# Sequence changes in a minibinder against a peptidyl-prolyl cis-trans isomerase

The target is a peptidyl-prolyl cis-trans isomerase.

Target sequence: MNSNVFFDIKVGNAQNTIRFVIELYDDVVPRTAANFRALCTGQNGFGYKGSPFHRIIPAFMMQGGDITKGNGTGGRSIYGAKFEDENFQLKHSGPGIVSMANAGTNTNSSQFFITFGRAPHLDGKHVVFGKVLDNYISNLNYIEPFGSSFGKPLQSVIITDCGLIAE

Starting minibinder: SEEEDEARFRAYLRAMGIEDPREFGERLIAYMKRVLAAFAARSPGAQREMVRSGMLDRILYSILRGYLVVQEVLEEKRQ

All structures and outcomes below were computed, not measured: each effect was read from a predicted complex and judged at its binding interface.

## 1. R27D and G66H

This design combined R27D on helix 2 with G66H on helix 4, and it was expected to be a far weaker binder than the parent, here the starting design. In the parent, the R27 side chain hydrogen-bonded to the backbone of target residues A59 and R118, while G66 lay only loosely near S149 and F150. The model could not place the new design with confidence, so its contacts cannot be read. An acid in place of R27 reverses the charge beside the target's own R118 region, which may have contributed, but the two mutations were not separated. The parent was kept.

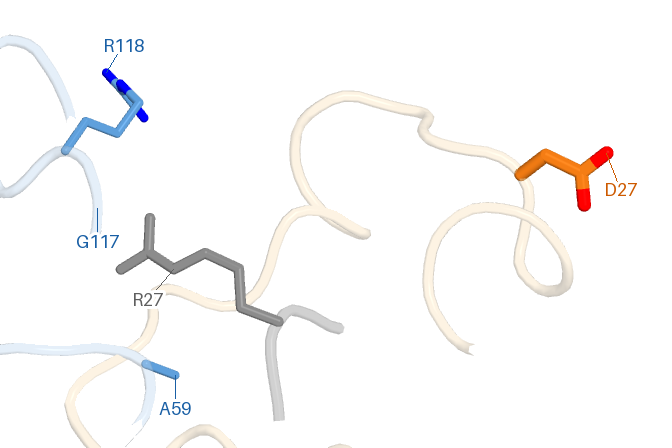
Close-up of R27D laid onto the parent's pose, with the old side chain in gray, the new one in orange and target residues A59, G117 and R118 in blue. Throughout, dashed lines are the polar contacts of just the one model drawn; the text goes by what most predictions agree on, which may be fewer bonds.

## 2. Y31F

The single mutation Y31F, on helix 2, outperformed the parent in silico. Y31 had packed against P58, E144 and P145 of the target, and its side chain had hydrogen-bonded to the backbone of E144. F31 kept all the packing and gave up the hydrogen bond. A plausible reason is that a purely nonpolar ring suits a site lined by two prolines, so that losing the hydroxyl cost little. Y31F was carried forward and became part of the parent.

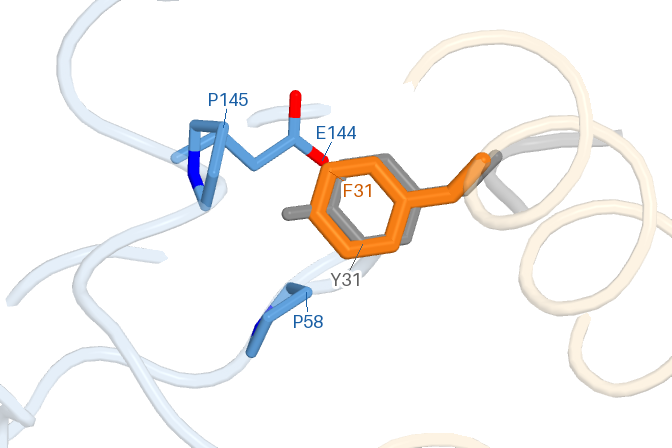
Close-up of Y31F with target residues P58, E144 and P145.

## 3. D5W

D5W, on helix 1, was expected to leave affinity about where it was. D5 had touched only F150 of the target. W5 spread further, packing on R55, F150, G151 and K152, yet this larger contact brought no predicted gain. F150 was already covered by several other binder residues, including E6, F9 and V69, so extra aromatic surface there may have been largely redundant. The parent stayed unchanged.

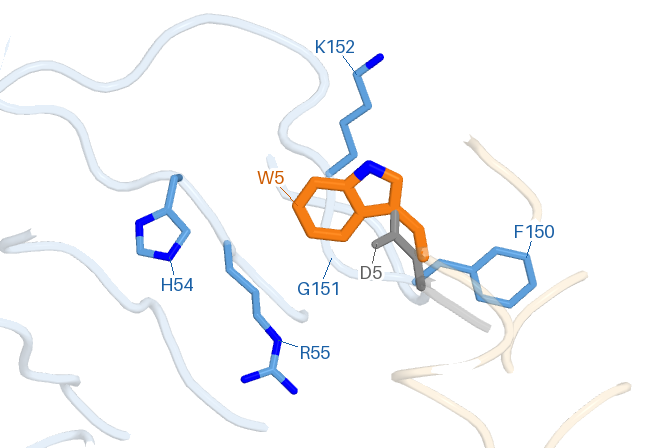
Close-up of D5W with target residues H54, R55, F150, G151 and K152.

## 4. M16N

Changing M16 to asparagine, in the loop between helices 1 and 2, gave a design predicted to bind about as well as the parent. M16 had packed on the target's H121, whereas N16 hardly reached it. Nearby contacts shifted as well: the backbone of G17 gained a hydrogen bond to H121 and E19 packed against it, while Y12 lost its contact with H121 and R27 its contact with G117. These gains and losses may have roughly cancelled. M16 was retained.

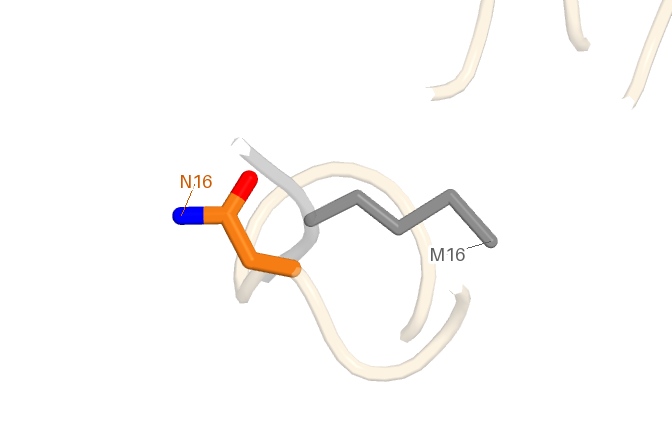
Close-up of M16N with the old binder laid onto the new pose; no target residue is close enough to be drawn.

## 5. Y12D

Y12D, on helix 1, is expected to enhance affinity. In the parent, Y12 packed on F60 and H121 of the target. D12 exchanged that aromatic packing for a salt bridge with the target's R55, and the neighboring R8 now packed on R55 too. The likely benefit is the pairing of opposite charges: an acid answers R55, which otherwise faced the like charge of R8. The mutation was adopted, and the parent now carried Y31F and Y12D.

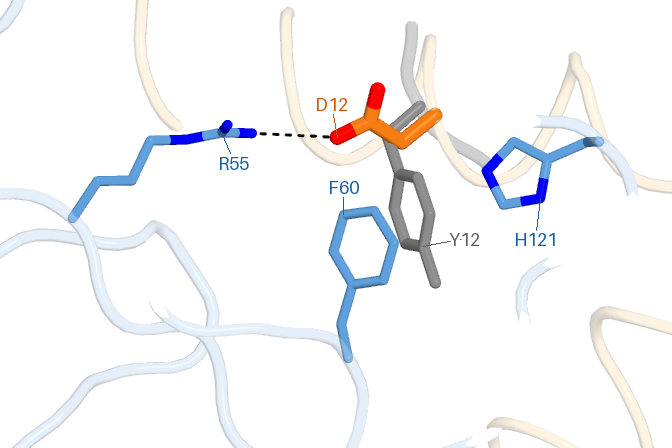
Close-up of Y12D with target residues R55, F60 and H121.

## 6. S62L and G66Q

With S62L and G66Q together on helix 4, the design was predicted to lose a great deal of affinity. S62 had packed on S148 and held S149 through two hydrogen bonds, one from its own backbone and one from its side chain to the target's backbone. G66 had made only slight contact with S149 and F150. No reliable placement was found for the variant. Leucine cannot make the side-chain hydrogen bond, and both replacements are bulkier, so either could have done harm; the pair does not say which. Neither was kept.

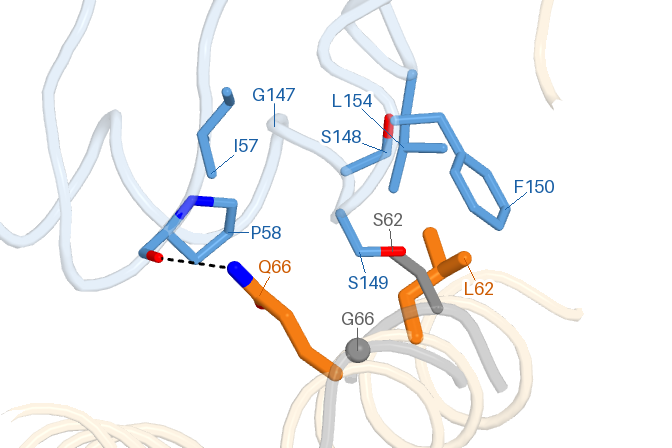
Close-up of S62L and G66Q with target residues I57, P58, G147, S148, S149, F150 and L154.

## 7. R8S and V69F

R8S on helix 1 was joined here to V69F on helix 4, and the pair underperformed the parent in silico by a wide margin. R8 had packed on the target's R55 despite the like charges; S8 only grazed it. V69 had packed on F150, but F69 held no lasting contact with the target. Further away, D20 lost its salt bridge with R118 and E23 its packing there. One inference is that the short serine gave up the reach of the arginine chain, though V69F may have been equally costly. The parent was left as it was.

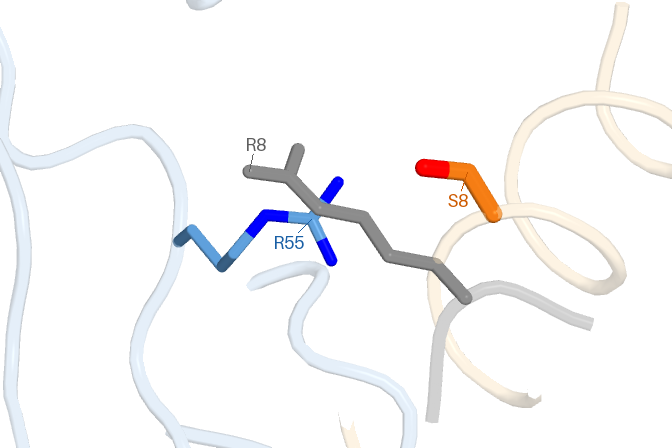
Close-up of R8S with the old binder laid onto the new pose and target residue R55.

## 8. F9Y and P21L

F9Y on helix 1 and P21L on helix 2 were introduced together, and the resulting design is expected to be a stronger binder than the parent. Y9 packed on the same target residues as F9 had: I57, S149 and F150. Position 21 touched the target neither before nor after. Elsewhere, D20 gained packing on P120, while R58 lost its contact with L154. The contacts do not explain the gain, and it cannot be assigned to either mutation. Both were carried forward, joining Y31F and Y12D in the parent.

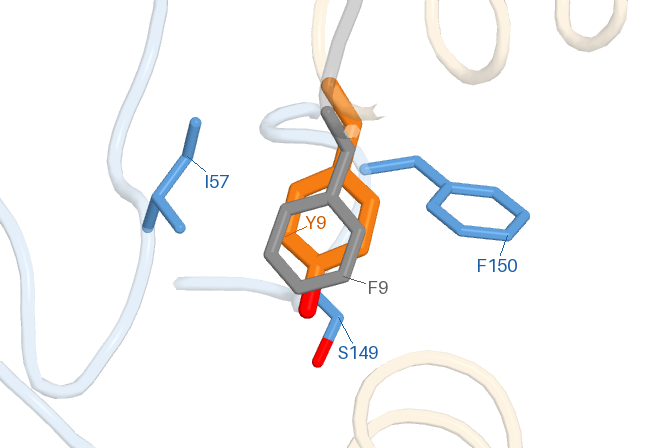
Close-up of F9Y with target residues I57, S149 and F150.

## 9. L28W

The mutation L28W, on helix 2, is expected to hurt binding. L28 had packed on A59 of the target. W28 touched more, adding P58 and S149, and M55 gained packing on L154. The listed contacts therefore do not account for the predicted loss. Tryptophan is much larger than leucine, and its bulk may have strained the fit in ways that a list of contacts does not show. L28 was kept.

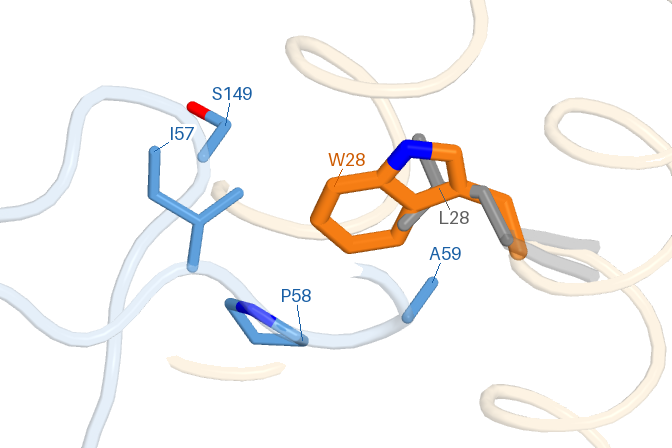
Close-up of L28W with target residues I57, P58, A59 and S149.

## 10. Y9N

Y9N, on helix 1, was a predicted loss. Y9 had packed on I57, S149 and F150 of the target, and N9 kept only F150. D12 also lost its packing on F60. Some contacts appeared on the far side, with M55 reaching F146 and R58 both packing on L154 and hydrogen-bonding to its backbone, but they did not make up the difference. The simplest inference is that a small polar side chain cannot replace an aromatic ring over I57 and F150. Y9 remained.

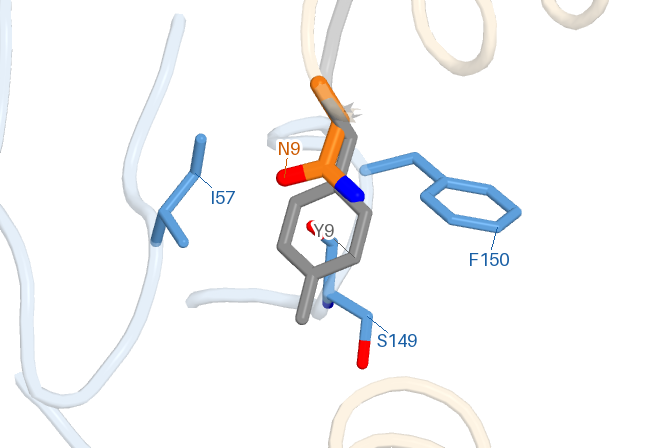
Close-up of Y9N with target residues I57, S149 and F150.

## 11. E2Y and R34A

Placing E2Y on helix 1 and R34A on helix 2 produced no clear predicted change. Y2 packed on the target's F150, which E2 had scarcely met. A34, in contrast, lost the salt bridge that R34 had formed with E144, and R65 no longer packed on F150. The added aromatic contact may have offset these losses, but the two mutations were not tested apart. The parent was not altered.

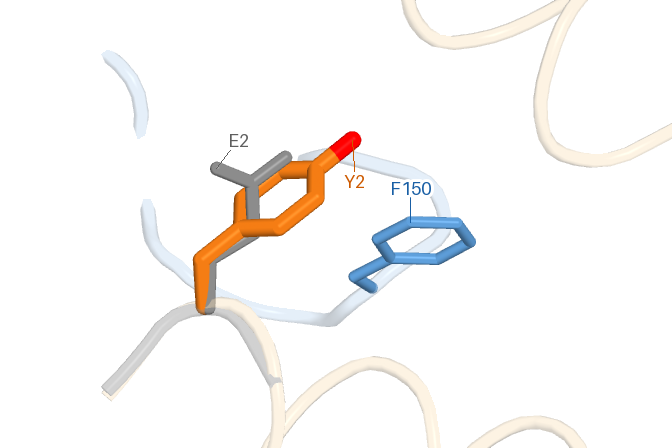
Close-up of E2Y with target residue F150.

## 12. F24I and F31L

This design, with F24I and F31L both on helix 2, was expected to match the parent closely. I24 still packed on A59 of the target but lost F60, which M16 now covered instead. L31 held the same three residues as F31: P58, E144 and P145. R27 also gained packing on A59, and L28 on P58. Since all the side chains exchanged were nonpolar, the greasy character of both sites was preserved, which may be why so little changed. The parent carried on with both phenylalanines.

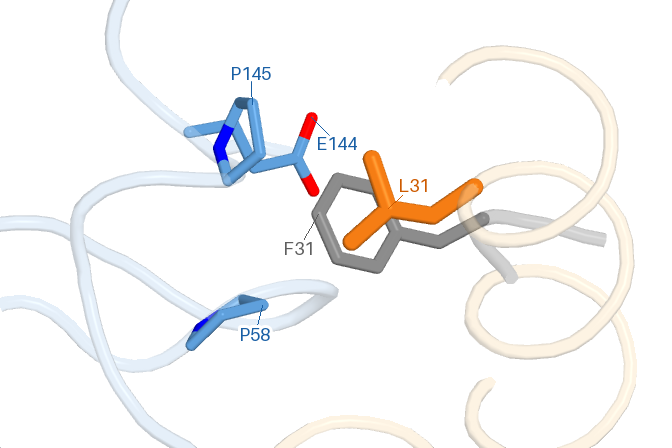
Close-up of F31L with target residues P58, E144 and P145.

## 13. A15E and I59R

A15E on helix 1 and I59R on helix 4 together left the predicted affinity about level. A15 had only skimmed H121, whereas E15 formed a salt bridge with the target's K125. R59 stayed as loosely placed as I59 had been, near P145 and L154, with F146 now also in reach. The new charge pair may lie too far out to add much. Neither mutation was taken up.

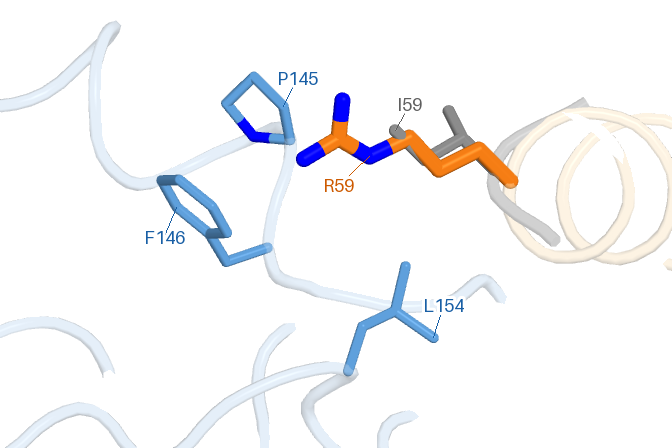
Close-up of I59R with target residues P145, F146 and L154.

## 14. Y9S

Y9S returned to helix 1 and is expected to reduce affinity. The packing of Y9 on I57, S149 and F150 gave way to a single hydrogen bond from the S9 side chain to the backbone of S149. D12 again lost its packing on F60. As with asparagine at this position, the likely cost is the missing aromatic surface, which one polar contact did not repay. Y9 was kept.

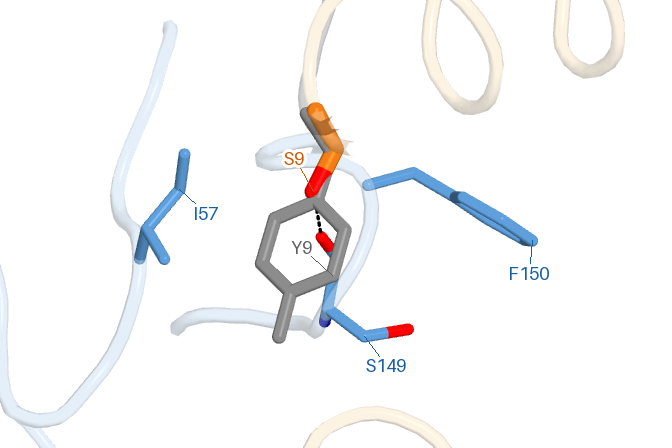
Close-up of Y9S with target residues I57, S149 and F150.

## 15. A15E

Tested alone on helix 1, A15E was again predicted to be neutral. E15 formed the salt bridge with K125 and this time packed on H121 as well, where A15 had made only slight contact. Even so, the added contacts brought no clear advantage, in line with a charge pair at the rim that contributes little. Alanine stayed in the parent.

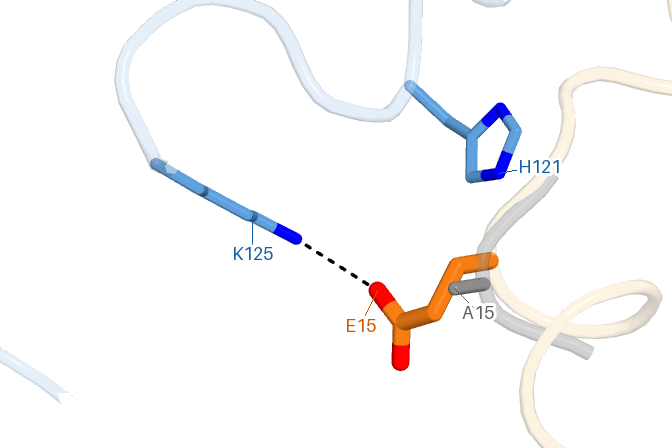
Close-up of A15E with target residues H121 and K125.

## 16. F24Y and M55Q

F24Y on helix 2 and M55Q on helix 4 gave a design rated on a par with the parent. Y24 kept the packing on A59 and F60 and added a side-chain hydrogen bond to the backbone of P58. Q55 touched Q155 and F146 only lightly, where M55 had packed on Q155. A small gain and a small loss may have balanced, although this pair alone cannot show it. Both original residues were retained.

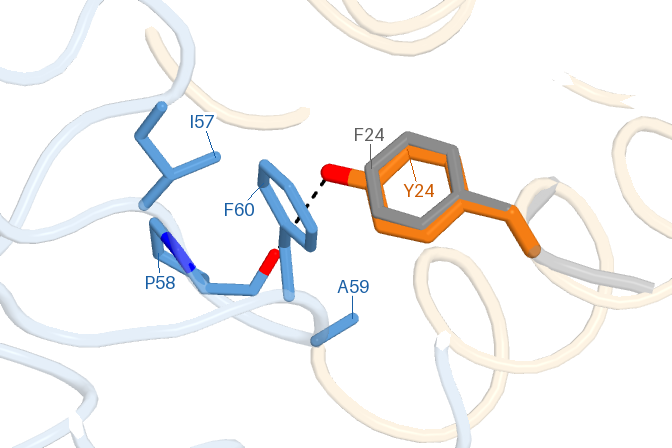
Close-up of F24Y with target residues I57, P58, A59 and F60.

## 17. E23D

E23D, on helix 2, was expected neither to help nor to hurt appreciably. E23 had packed on the target's R118 and formed a salt bridge with it; the shorter D23 fell back to a marginal contact. R58 gained packing on L154. D20 also paired with R118 in the parent, which may be why weakening one of two acids mattered little. E23 was left in place.

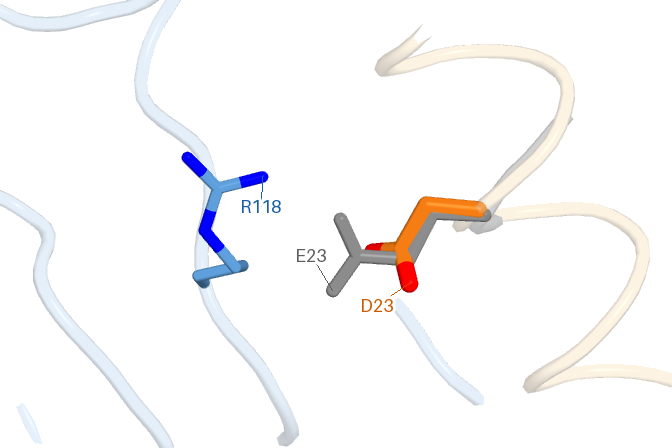
Close-up of E23D with target residue R118.

## 18. F24Y

On its own, F24Y was predicted to perform much like the parent. Y24 packed on A59 and F60 as F24 had, and its side chain again hydrogen-bonded to the backbone of P58. That extra bond brought no visible benefit, perhaps because the aromatic packing, common to both residues, does most of the work here. The parent kept F24.

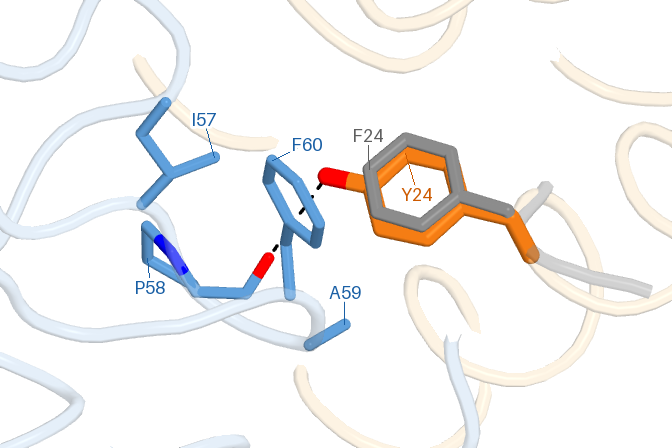
Close-up of F24Y with target residues I57, P58, A59 and F60.

## The best design and what the target favors

The best design carried Y31F, Y12D, F9Y and P21L, and is expected to be a far stronger binder than the starting design.

Best design: SEEEDEARYRADLRAMGIEDLREFGERLIAFMKRVLAAFAARSPGAQREMVRSGMLDRILYSILRGYLVVQEVLEEKRQ

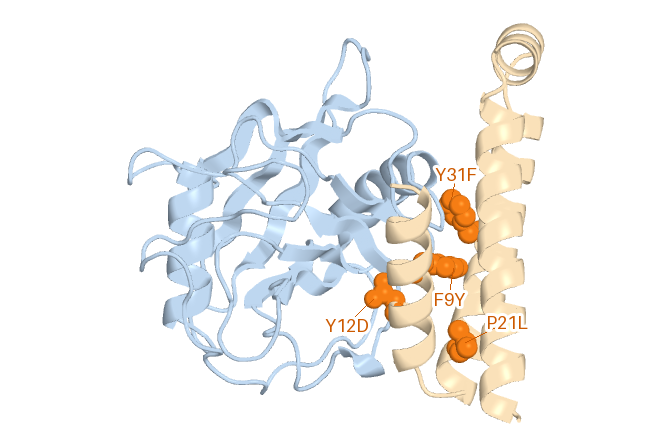
The whole complex, with the target in pale blue, the binder in pale orange and the side chains that differ from the start as orange spheres.

The predictions favor a binder that lays nonpolar and aromatic side chains over the target's exposed hydrophobic residues and sets acids against its arginines. Position 9, over I57 and F150, called for an aromatic ring: asparagine and serine were both predicted losses, while tyrosine arrived with a gain it shared with P21L. Position 31, against P58 and P145, favored a nonpolar side chain, with phenylalanine ahead of tyrosine and leucine apparently tolerated alongside F24I. Position 24, over A59 and F60, accepted phenylalanine or tyrosine equally. At position 28, leucine was preferred to tryptophan.

Among the charges, an acid at position 12 facing R55 was the clearest gain. Acids at positions 20 and 23 met R118, and the second could be shortened without a clear penalty. A salt bridge to K125 from position 15 added nothing evident.

More caution is needed where mutations came in pairs. S62, with its hydrogen bonds to S149, and the small G66 beside it are best left alone, since both designs that altered G66 fell far behind, each with a second change. The same holds for R27, R8 and V69. Overall, the predictions advise against polar replacements at position 9 and against counting on added size: larger side chains at positions 5 and 28 made more contacts without any predicted improvement.